The target was a DUF4360 domain-containing protein from Actinomadura, or possibly one domain of it. Its binding site lay mostly on beta strands and adjoining loops, and the binder was a 65-residue miniprotein.

Target sequence: MKFLDRRERVHKGMLVLGAVVAGLTAAATPAGAGSRPAHGPVGVTIVIAAANGSGCPPGTVRTQLDPDRDGFKVVYSQHRAQVGGSSSPADSRKNCQILLKVRVPDGYSYAISQVRSHGYAQLQDGANALHKGAFYFQGVLDGTRITHELKGAFRGNWRFTDTLPVLDWTRCGEEPDLILYTELRVDKGTSDPAKVSFISMDSTDQDAGTTYRLAWRTCP

Starting binder: MNEIEIIVTEEDIWVFLRGKDITIDDVMKKVKDLPKEKREKIKKELEEQESNLLKNGFLFIIIDL

Predicted complex (target, then binder):
């Protein structure tokens, strides 16, 4: 589904009451409601209330809020899928479902503006891997999906950056739970079944994990 | 109370469950009007995830169609 921002139809001069954006007095406000701080307010906290999945067994997932509260990272220590060799069928698909409690100071709402995903993979020629991400604000009927494929032969760090074209802002005065989902799959395809192919998103592969950038808006 | 949220799209089915007493049958009752093919996919995925739901009282899954 395409999310077209209404602000794309507004030129700098049309909703501006006589001044160009960023003039000395900055009297005119360009399109958009409320202010957009560069950083999150002091007092933001993020807590994992629950986590499920073969990719995040108990005690293997944590979060780190950025010092400026403009993003957070989720760090996994056991999020890896594999096929081939002595792998079991269950090894070929791993997922992690995280229920986050995000506390926000009064007068602010936020949105996730970007998701960066980092990991390591070793895929035999003919094997394929899939990374799926999603997030969902509870009570909102629309969530965000991210899907990326890696084809073998591949050996190295993988990275995907997904900048969201339309932001789903939290409602002012509400603190919905934020649900994060990640999934890793590997398929042997035409690869040698005696050789292991894998994709990982755990910290043992350096800087692996997901980073969520936050956009902030003050409430009217 | 128990929360069962199900979103069906052309590409997938999103299932969010939260509560201490949710069973697979509770979910299957909620989706009884969906086509049999989709109901079977939901049931299969829920059976694979049943221990996670029972352990934490929380489940969020995305089922590809």
């Amino acid at each position: 589904m395409k999310f077209l921002d209404r602000r794309e139809r507004v030129h700098k001069g049309m909703l501006v009451l006589g001044a160009v954006v960023a003039g000395l007095t900055a009297a005119a406000t360009p399109a958009g409601a409320g202010s957009r701080p560069a950083h999150g307010p002091v007092g933001v906290t993020i807590v994992i209330a629950a986590a499920n999945g073969s990719g995040c067994p108990p005690g293997t997932v944590r979060t780190q809020l950025d010092p400026d509260r403009d993003g957070f990272k989720v760090v996994y220590s056991q999020h890896r899928a594999q096929v081939g060799g002595s792998s079991s069928p269950a090894d070929s698909r791993k997922n992690c479902q995280i229920l986050l409690k995000v506390r926000v100071p009064d007068g602010y709402s936020y949105a996730i503006s970007q998701v960066r995903s980092h990991g390591y993979a070793q895929l035999q020629d003919g094997a394929n891997a899939l990374h799926k991400g999603a997030f969902y604000f509870q009570g909102v009927l629309d969530g965000t999906r991210i899907t990326h494929e890696l084809k073998g032969a591949f050996r190295g760090n993988w990275r995907f950056t997904d900048t969201l074209p339309v932001l789903d802002w939290t409602r002012c005065g509400e603190e919905p739970d934020l649900i994060l989902y990640t999934e890793l799959r590997v398929d042997k395809g035409t690869s040698d079944p005696a050789k292991v192919s894998f994709i990982s998103m755990d910290s043992t592969d350096q800087d692996a994990g997901t980073t969520y950038r936050l956009a902030w808006r003050t409430c009217p | 109370m128990n929360e069962i949220e199900i979103i069906v799209t052309e590409e997938d089915i999103w299932v969010f469950l939260r509560g201490k007493d949710i069973t697979i049958d509770d979910v299957m009752k909620k989706v009884k009007d969906l086509p049999k093919e989709k109901r079977e996919k939901i049931k299969k995925e829920l059976e694979e995830q049943e221990s996670n739901l029972l352990k934490n009282g929380f489940l969020f899954i995305i089922i590809d169609l």

All structures and binding effects here came from computation, not experiment. Each mutant was made from, and compared with, the parent sequence, meaning the best binder up to that point.

## Lys55

Glutamine went in place of Lys55, a second-helix residue that only grazed target Pro58. The predicted verdict was neutral. Glutamine found no lasting contact, suggesting that this position contributed little.

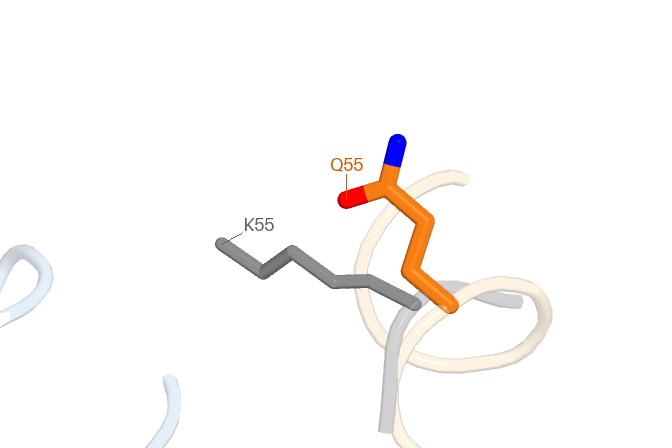
Glutamine (orange) in place of Lys55 (gray), with no target residue (blue elsewhere) near enough to draw. In every panel, a dashed line is a polar contact in that particular model; the text follows the consensus of the predictions, so the two can differ.

## Phe58

Isoleucine went in place of Phe58, whose ring reached from the third strand to target Ala50, Gln97, Ile98, Leu99 and Ile179. Predicted affinity stood below that of the parent sequence. The binder shifted, and isoleucine packed against only Ala50 and Leu99, although the backbone hydrogen bond to target Asn52 survived. The smaller, branched side chain probably underfilled the patch.

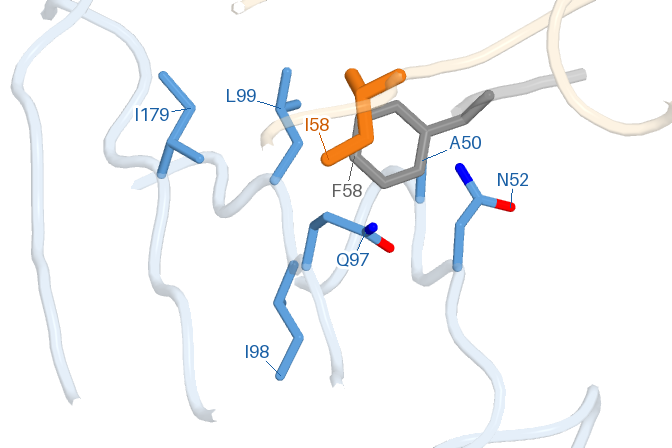
Isoleucine in place of Phe58, with target Ala50, Leu99 and Ile179.

## Trp14

Aspartate went in place of Trp14, a second-strand residue lying against target Ala134, Tyr136, Gly143, Thr144 and Arg145. With aspartate, the modelled complex seemed far more loosely bound. No reliable pose emerged, plausibly because a small carboxylate could not replace the broad indole surface.

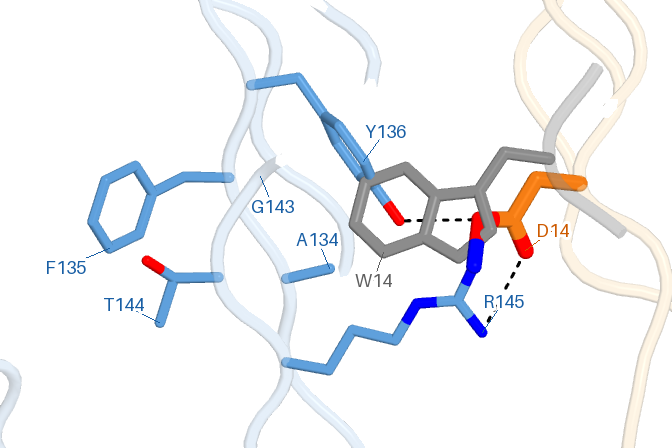
Aspartate in place of Trp14, with target Ala134, Tyr136 and Arg145.

## Phe58 again

Tyrosine in place of Phe58 added a hydroxyl to the ring covering the patch around target Leu99. As long as it was included, the binder was expected to underperform the parent sequence. In a shifted pose, the ring gained packing on target Asn52 but left Ile98 and Ile179. The hydroxyl may have fitted poorly among nonpolar neighbours.

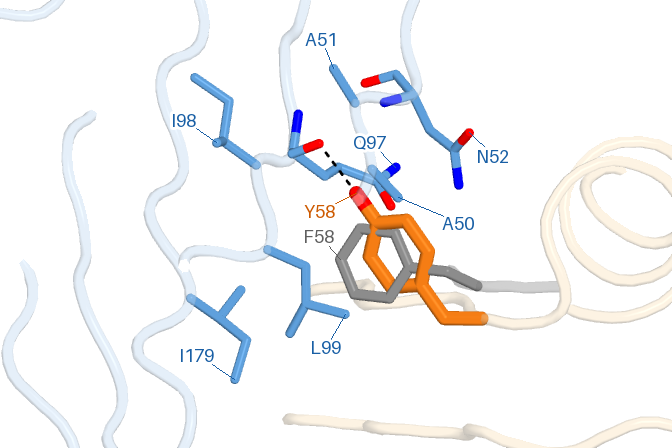
Tyrosine in place of Phe58, with target Asn52, Ile98 and Ile179.

## Glu45 and Phe58

This mutant had aspartate in place of Glu45, which formed a salt bridge with target Arg93, and histidine in place of Phe58 on the nonpolar patch. The thing to know was that the pair greatly weakened the predicted interaction. No dependable pose remained. Histidine's polarity was a likely cause, but the shorter acid could also have contributed.

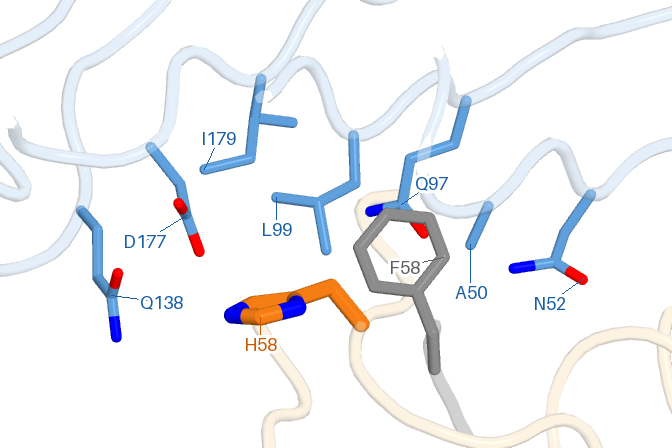
Histidine in place of Phe58, with target Ala50, Leu99 and Ile179.

## Arg18

Lysine went in place of Arg18, which paired with target Asp177 while lying near the like charge of target Lys101. The computed verdict was neutral. Lysine kept both relationships, so either positive side chain apparently served.

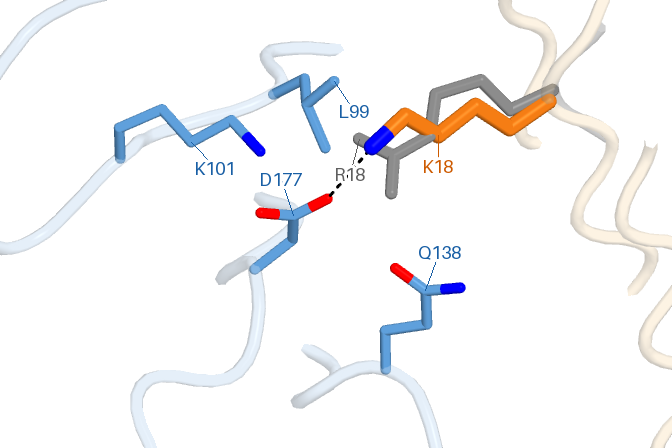
Lysine in place of Arg18, with target Lys101 and Asp177.

## Gln49 and Leu59

Arginine went in place of Gln49, which brushed target Asn95 and Gln97, and proline in place of Leu59, which brushed target Asn52 and Gln97. Predicted affinity fell far below that of the parent sequence. The binder could not be placed with confidence. Proline, lacking a backbone amide hydrogen, may have disrupted the third strand, though arginine's effect was not separated.

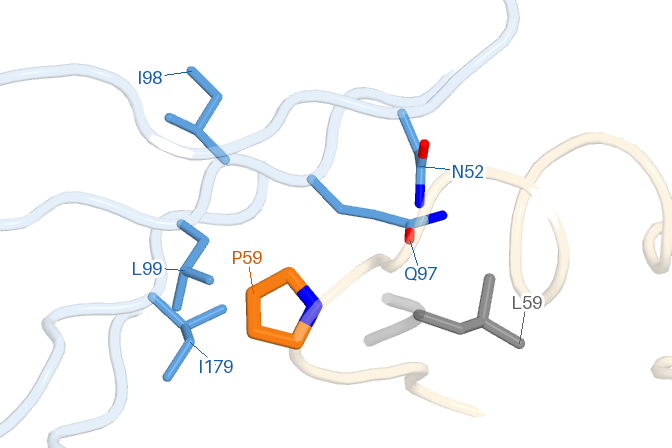
Proline in place of Leu59, overlaid on the parent pose near target Asn52 and Gln97.

## Trp14 and Asn56

Aspartate went in place of Trp14, beside target Tyr136 and Arg145, and tyrosine in place of Asn56, which hydrogen-bonded to target Asn52 and the Ala51 backbone. With both, the modelled complex seemed much more loosely bound. It had no trustworthy pose, as with aspartate alone, so tyrosine evidently offered no rescue.

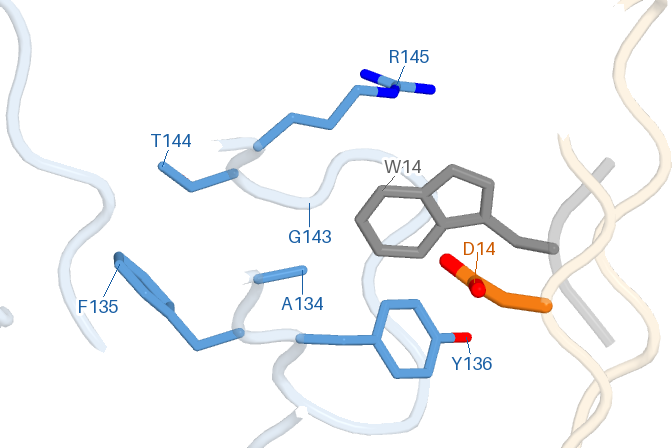
Aspartate in place of Trp14, overlaid on the parent pose near target Tyr136 and Arg145.

## Asp12 and Asn56

Glutamine went in place of Asp12, the salt-bridge partner of target Arg145, and histidine in place of Asn56, which bonded to target Ala51 and Asn52. While it carried both, the binder was predicted to trail the parent sequence. Glutamine scarcely reached Arg145, and histidine held Asn52 but lost Ala51. Either loss could have mattered.

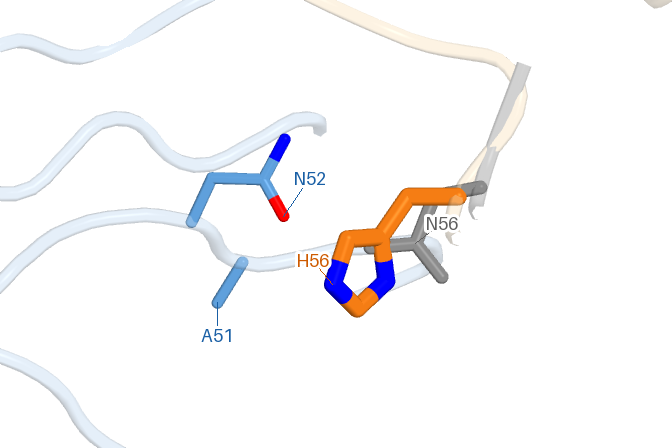
Histidine in place of Asn56, with target Ala51 and Asn52.

## Asn56

Threonine went in place of Asn56, again altering the partner of target Ala51 and Asn52. The main finding was a stronger predicted interaction, and this mutant became the parent sequence. Threonine kept the packing and hydrogen bond with Asn52 but lost the Ala51 bond. Binder Ile7 and Asp12 also stopped packing on target Leu141 and Arg145, respectively. The contacts did not explain the gain.

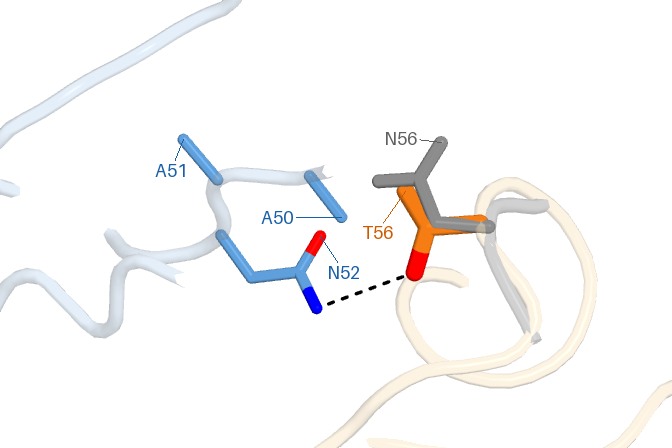
Threonine in place of Asn56, with target Ala50, Ala51 and Asn52.

## Asn52 and Leu53

Glycine went in place of binder Asn52, which rested against the target's own Asn52, and tyrosine in place of Leu53, which had no stable contact. The predicted verdict was a gain, and both were carried forward. Each new residue merely skimmed target Asn52. The binder shifted, its Glu48 gaining a salt bridge to target Arg93 while its Thr56 lost the hydrogen bond. Repositioning may have helped, but neither replacement could be credited alone.

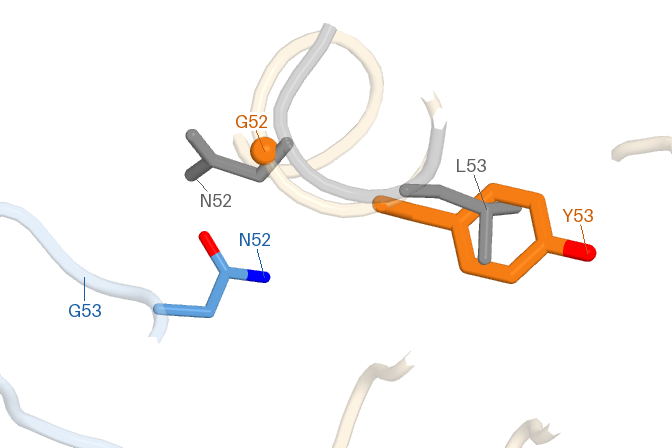
Glycine and tyrosine in place of binder Asn52 and Leu53, with target Asn52 and Gly53.

## Ile7 and Val31

Tryptophan went in place of Ile7, then touching target Arg7, and glycine in place of Val31, a first-helix residue without a regular target partner. Predicted affinity stood about level with that of the parent sequence. Tryptophan lay against target Arg6 and Tyr136, while glycine made no lasting contact. The new packing brought no evident net benefit.

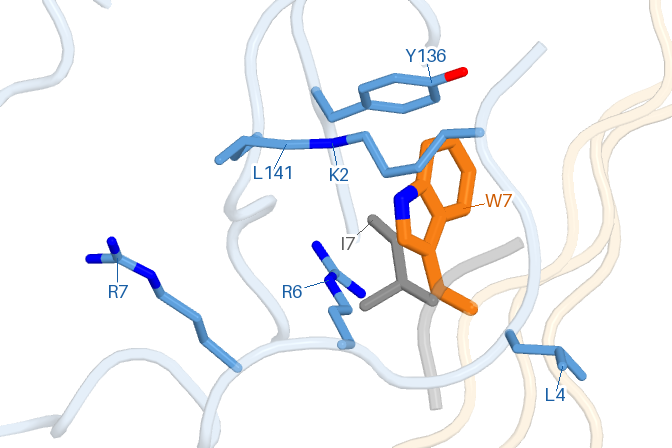
Tryptophan in place of Ile7, with target Arg6, Arg7 and Tyr136.

## Val31 and Phe58

Glutamine went in place of the noncontacting Val31, and methionine in place of Phe58, which spanned the patch from target Ala50 to Ile179. With these, the modelled complex seemed more loosely bound. Glutamine stayed unengaged, and methionine packed on only target Ala50 and Leu99, although binder Phe16 and Thr56 gained contacts. As with isoleucine, incomplete coverage was a plausible cause, though not isolated here.

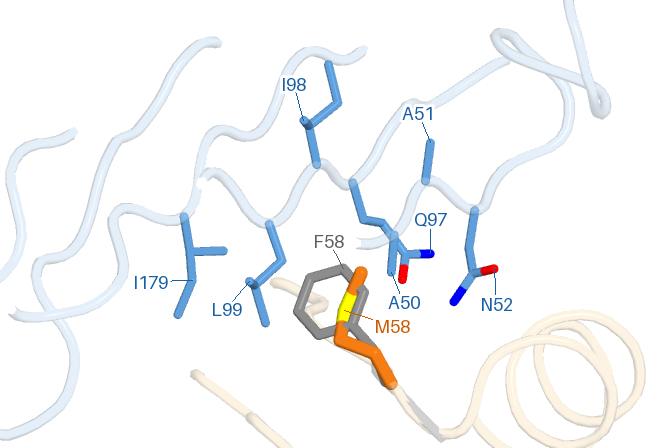
Methionine in place of Phe58, with target Ala50, Leu99 and Ile179.

## Ile6 and Leu59

Threonine went in place of Ile6, which grazed target Arg6, and asparagine in place of Leu59, lightly touching target Asn52 and Gln97. So long as both were present, the binder was expected to fall far short of the parent sequence. No convincing pose appeared. Both original hydrophobic residues may have supported the binder's own fold.

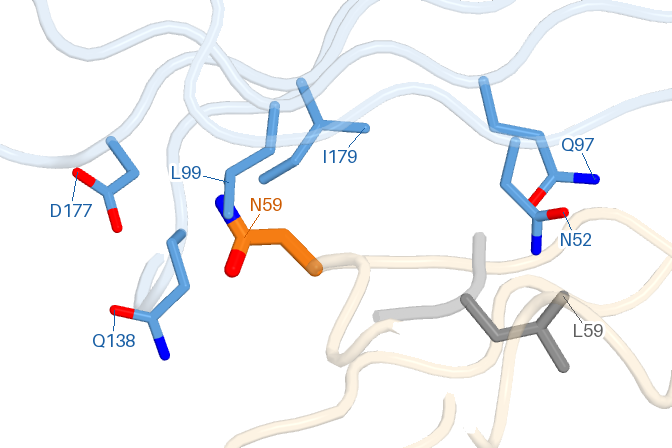
Asparagine in place of Leu59, overlaid on the parent pose near target Asn52 and Gln97.

## Ile62

Leucine went in place of Ile62, which leaned on target Tyr181. The point to note was that it left the predicted interaction essentially alone. Leucine kept Tyr181 and added target Ala134. Binder Ile61 also gained packing on Tyr181, while binder Trp14 left target Tyr136, so the changes perhaps balanced.

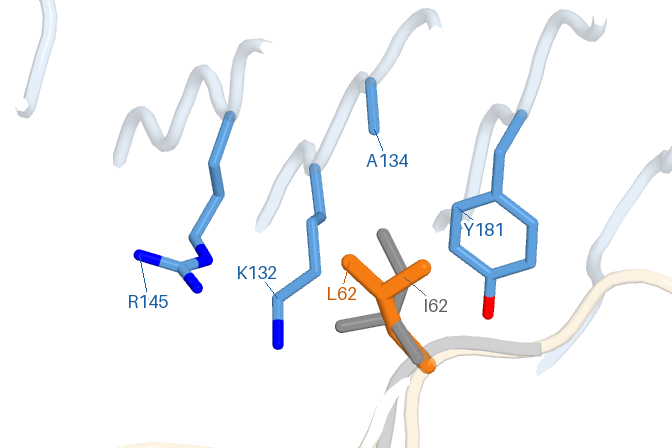
Leucine in place of Ile62, with target Ala134 and Tyr181.

## Arg18 and Ile61

Lysine went in place of Arg18, near target Asp177 and Lys101, and valine in place of Ile61, which skimmed target Gln97 and Tyr181. The computed verdict was a gain, and both entered the parent sequence. In a shifted pose, lysine kept the Asp177 bridge, escaped Lys101 and hydrogen-bonded to target Gln138, while valine made only glancing contacts. Binder Thr56 engaged target Ala50 and Asn52, though binder Trp14 lost target Tyr136. Lysine alone had been neutral earlier, so the benefit probably depended on valine or the intervening replacements.

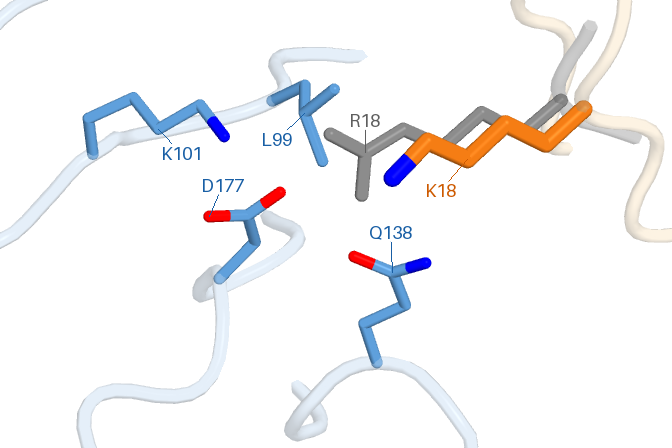
Lysine in place of Arg18, with target Lys101, Gln138 and Asp177.

## Val61 and Asp64

Alanine went in place of Val61, which brushed target Asn95, Gln97 and Tyr181, and glutamate in place of Asp64, which bridged target Lys132 and Arg185. Predicted affinity dropped below that of the parent sequence. Glutamate kept both salt bridges and added packing on Lys132, while alanine lost touch with the target. Alanine's weaker strand preference or glutamate's extra flexibility might have been responsible.

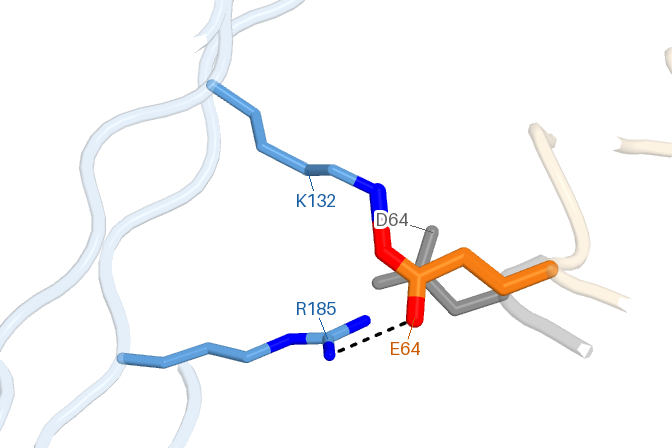
Glutamate in place of Asp64, with target Lys132 and Arg185.

## Thr9

Tyrosine went in place of Thr9, a loop residue just reaching target Phe3 and Leu4. With tyrosine, the modelled complex seemed about as tightly bound. It hydrogen-bonded to target Asp142 and lay against target Arg145. As the pose shifted, binder Glu5 and Trp14 gained contacts and binder Thr56 left target Ala50. The contacts did not explain the lack of improvement.

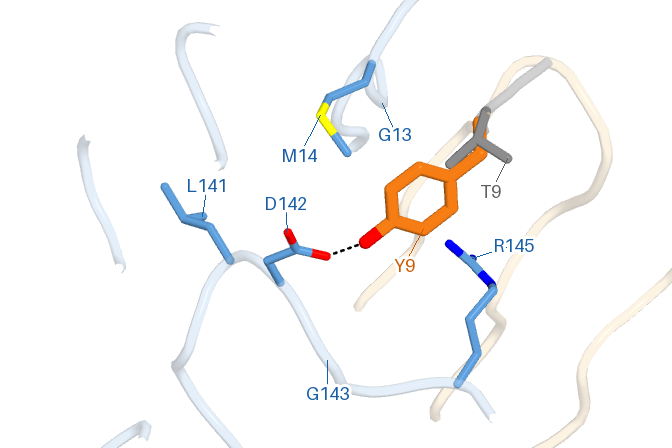
Tyrosine in place of Thr9, with target Asp142 and Arg145.

## What the predictions favored

The best design carried lysine in place of Arg18, glycine in place of Asn52, tyrosine in place of Leu53, threonine in place of Asn56 and valine in place of Ile61. Its predicted binding was far better than the starting binder's, and its interface was confidently modelled.

Final binder: MNEIEIIVTEEDIWVFLKGKDITIDDVMKKVKDLPKEKREKIKKELEEQESGYLKTGFLFVIIDL

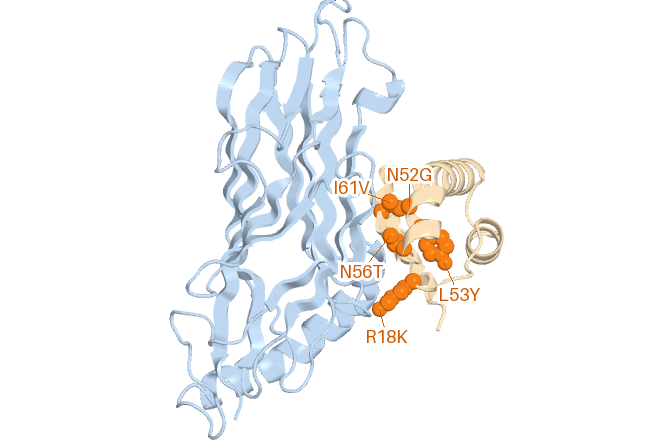
The final complex, with the target pale blue, the binder pale orange and the replaced side chains as orange spheres.

The predictions favored an aromatic centre. Binder Phe58 covered the patch around target Leu99 better than any alternative tried, and binder Trp14 lay against target Gly143 and Arg145. Binder Phe16 and Phe60, never varied, packed against target Tyr136 and Ile179. Backbone hydrogen bonds tied the third strand to target Asn52 and Gln97.

Around that centre, the favored binder offered complementary charges: Asp12 for target Arg145, Glu45 and Glu48 for target Arg93, Asp64 for target Lys132 and Arg185, and Lys18 for target Asp177. Threonine suited binder position 56, glycine and tyrosine together suited 52 and 53, and either isoleucine or leucine served at 62.

The predictions argued against aspartate at 14 and smaller or more polar residues at 58. Less directly, the paired mutants warned against proline or a polar residue at 59, removing the charge at 12, and trimming 61 to alanine.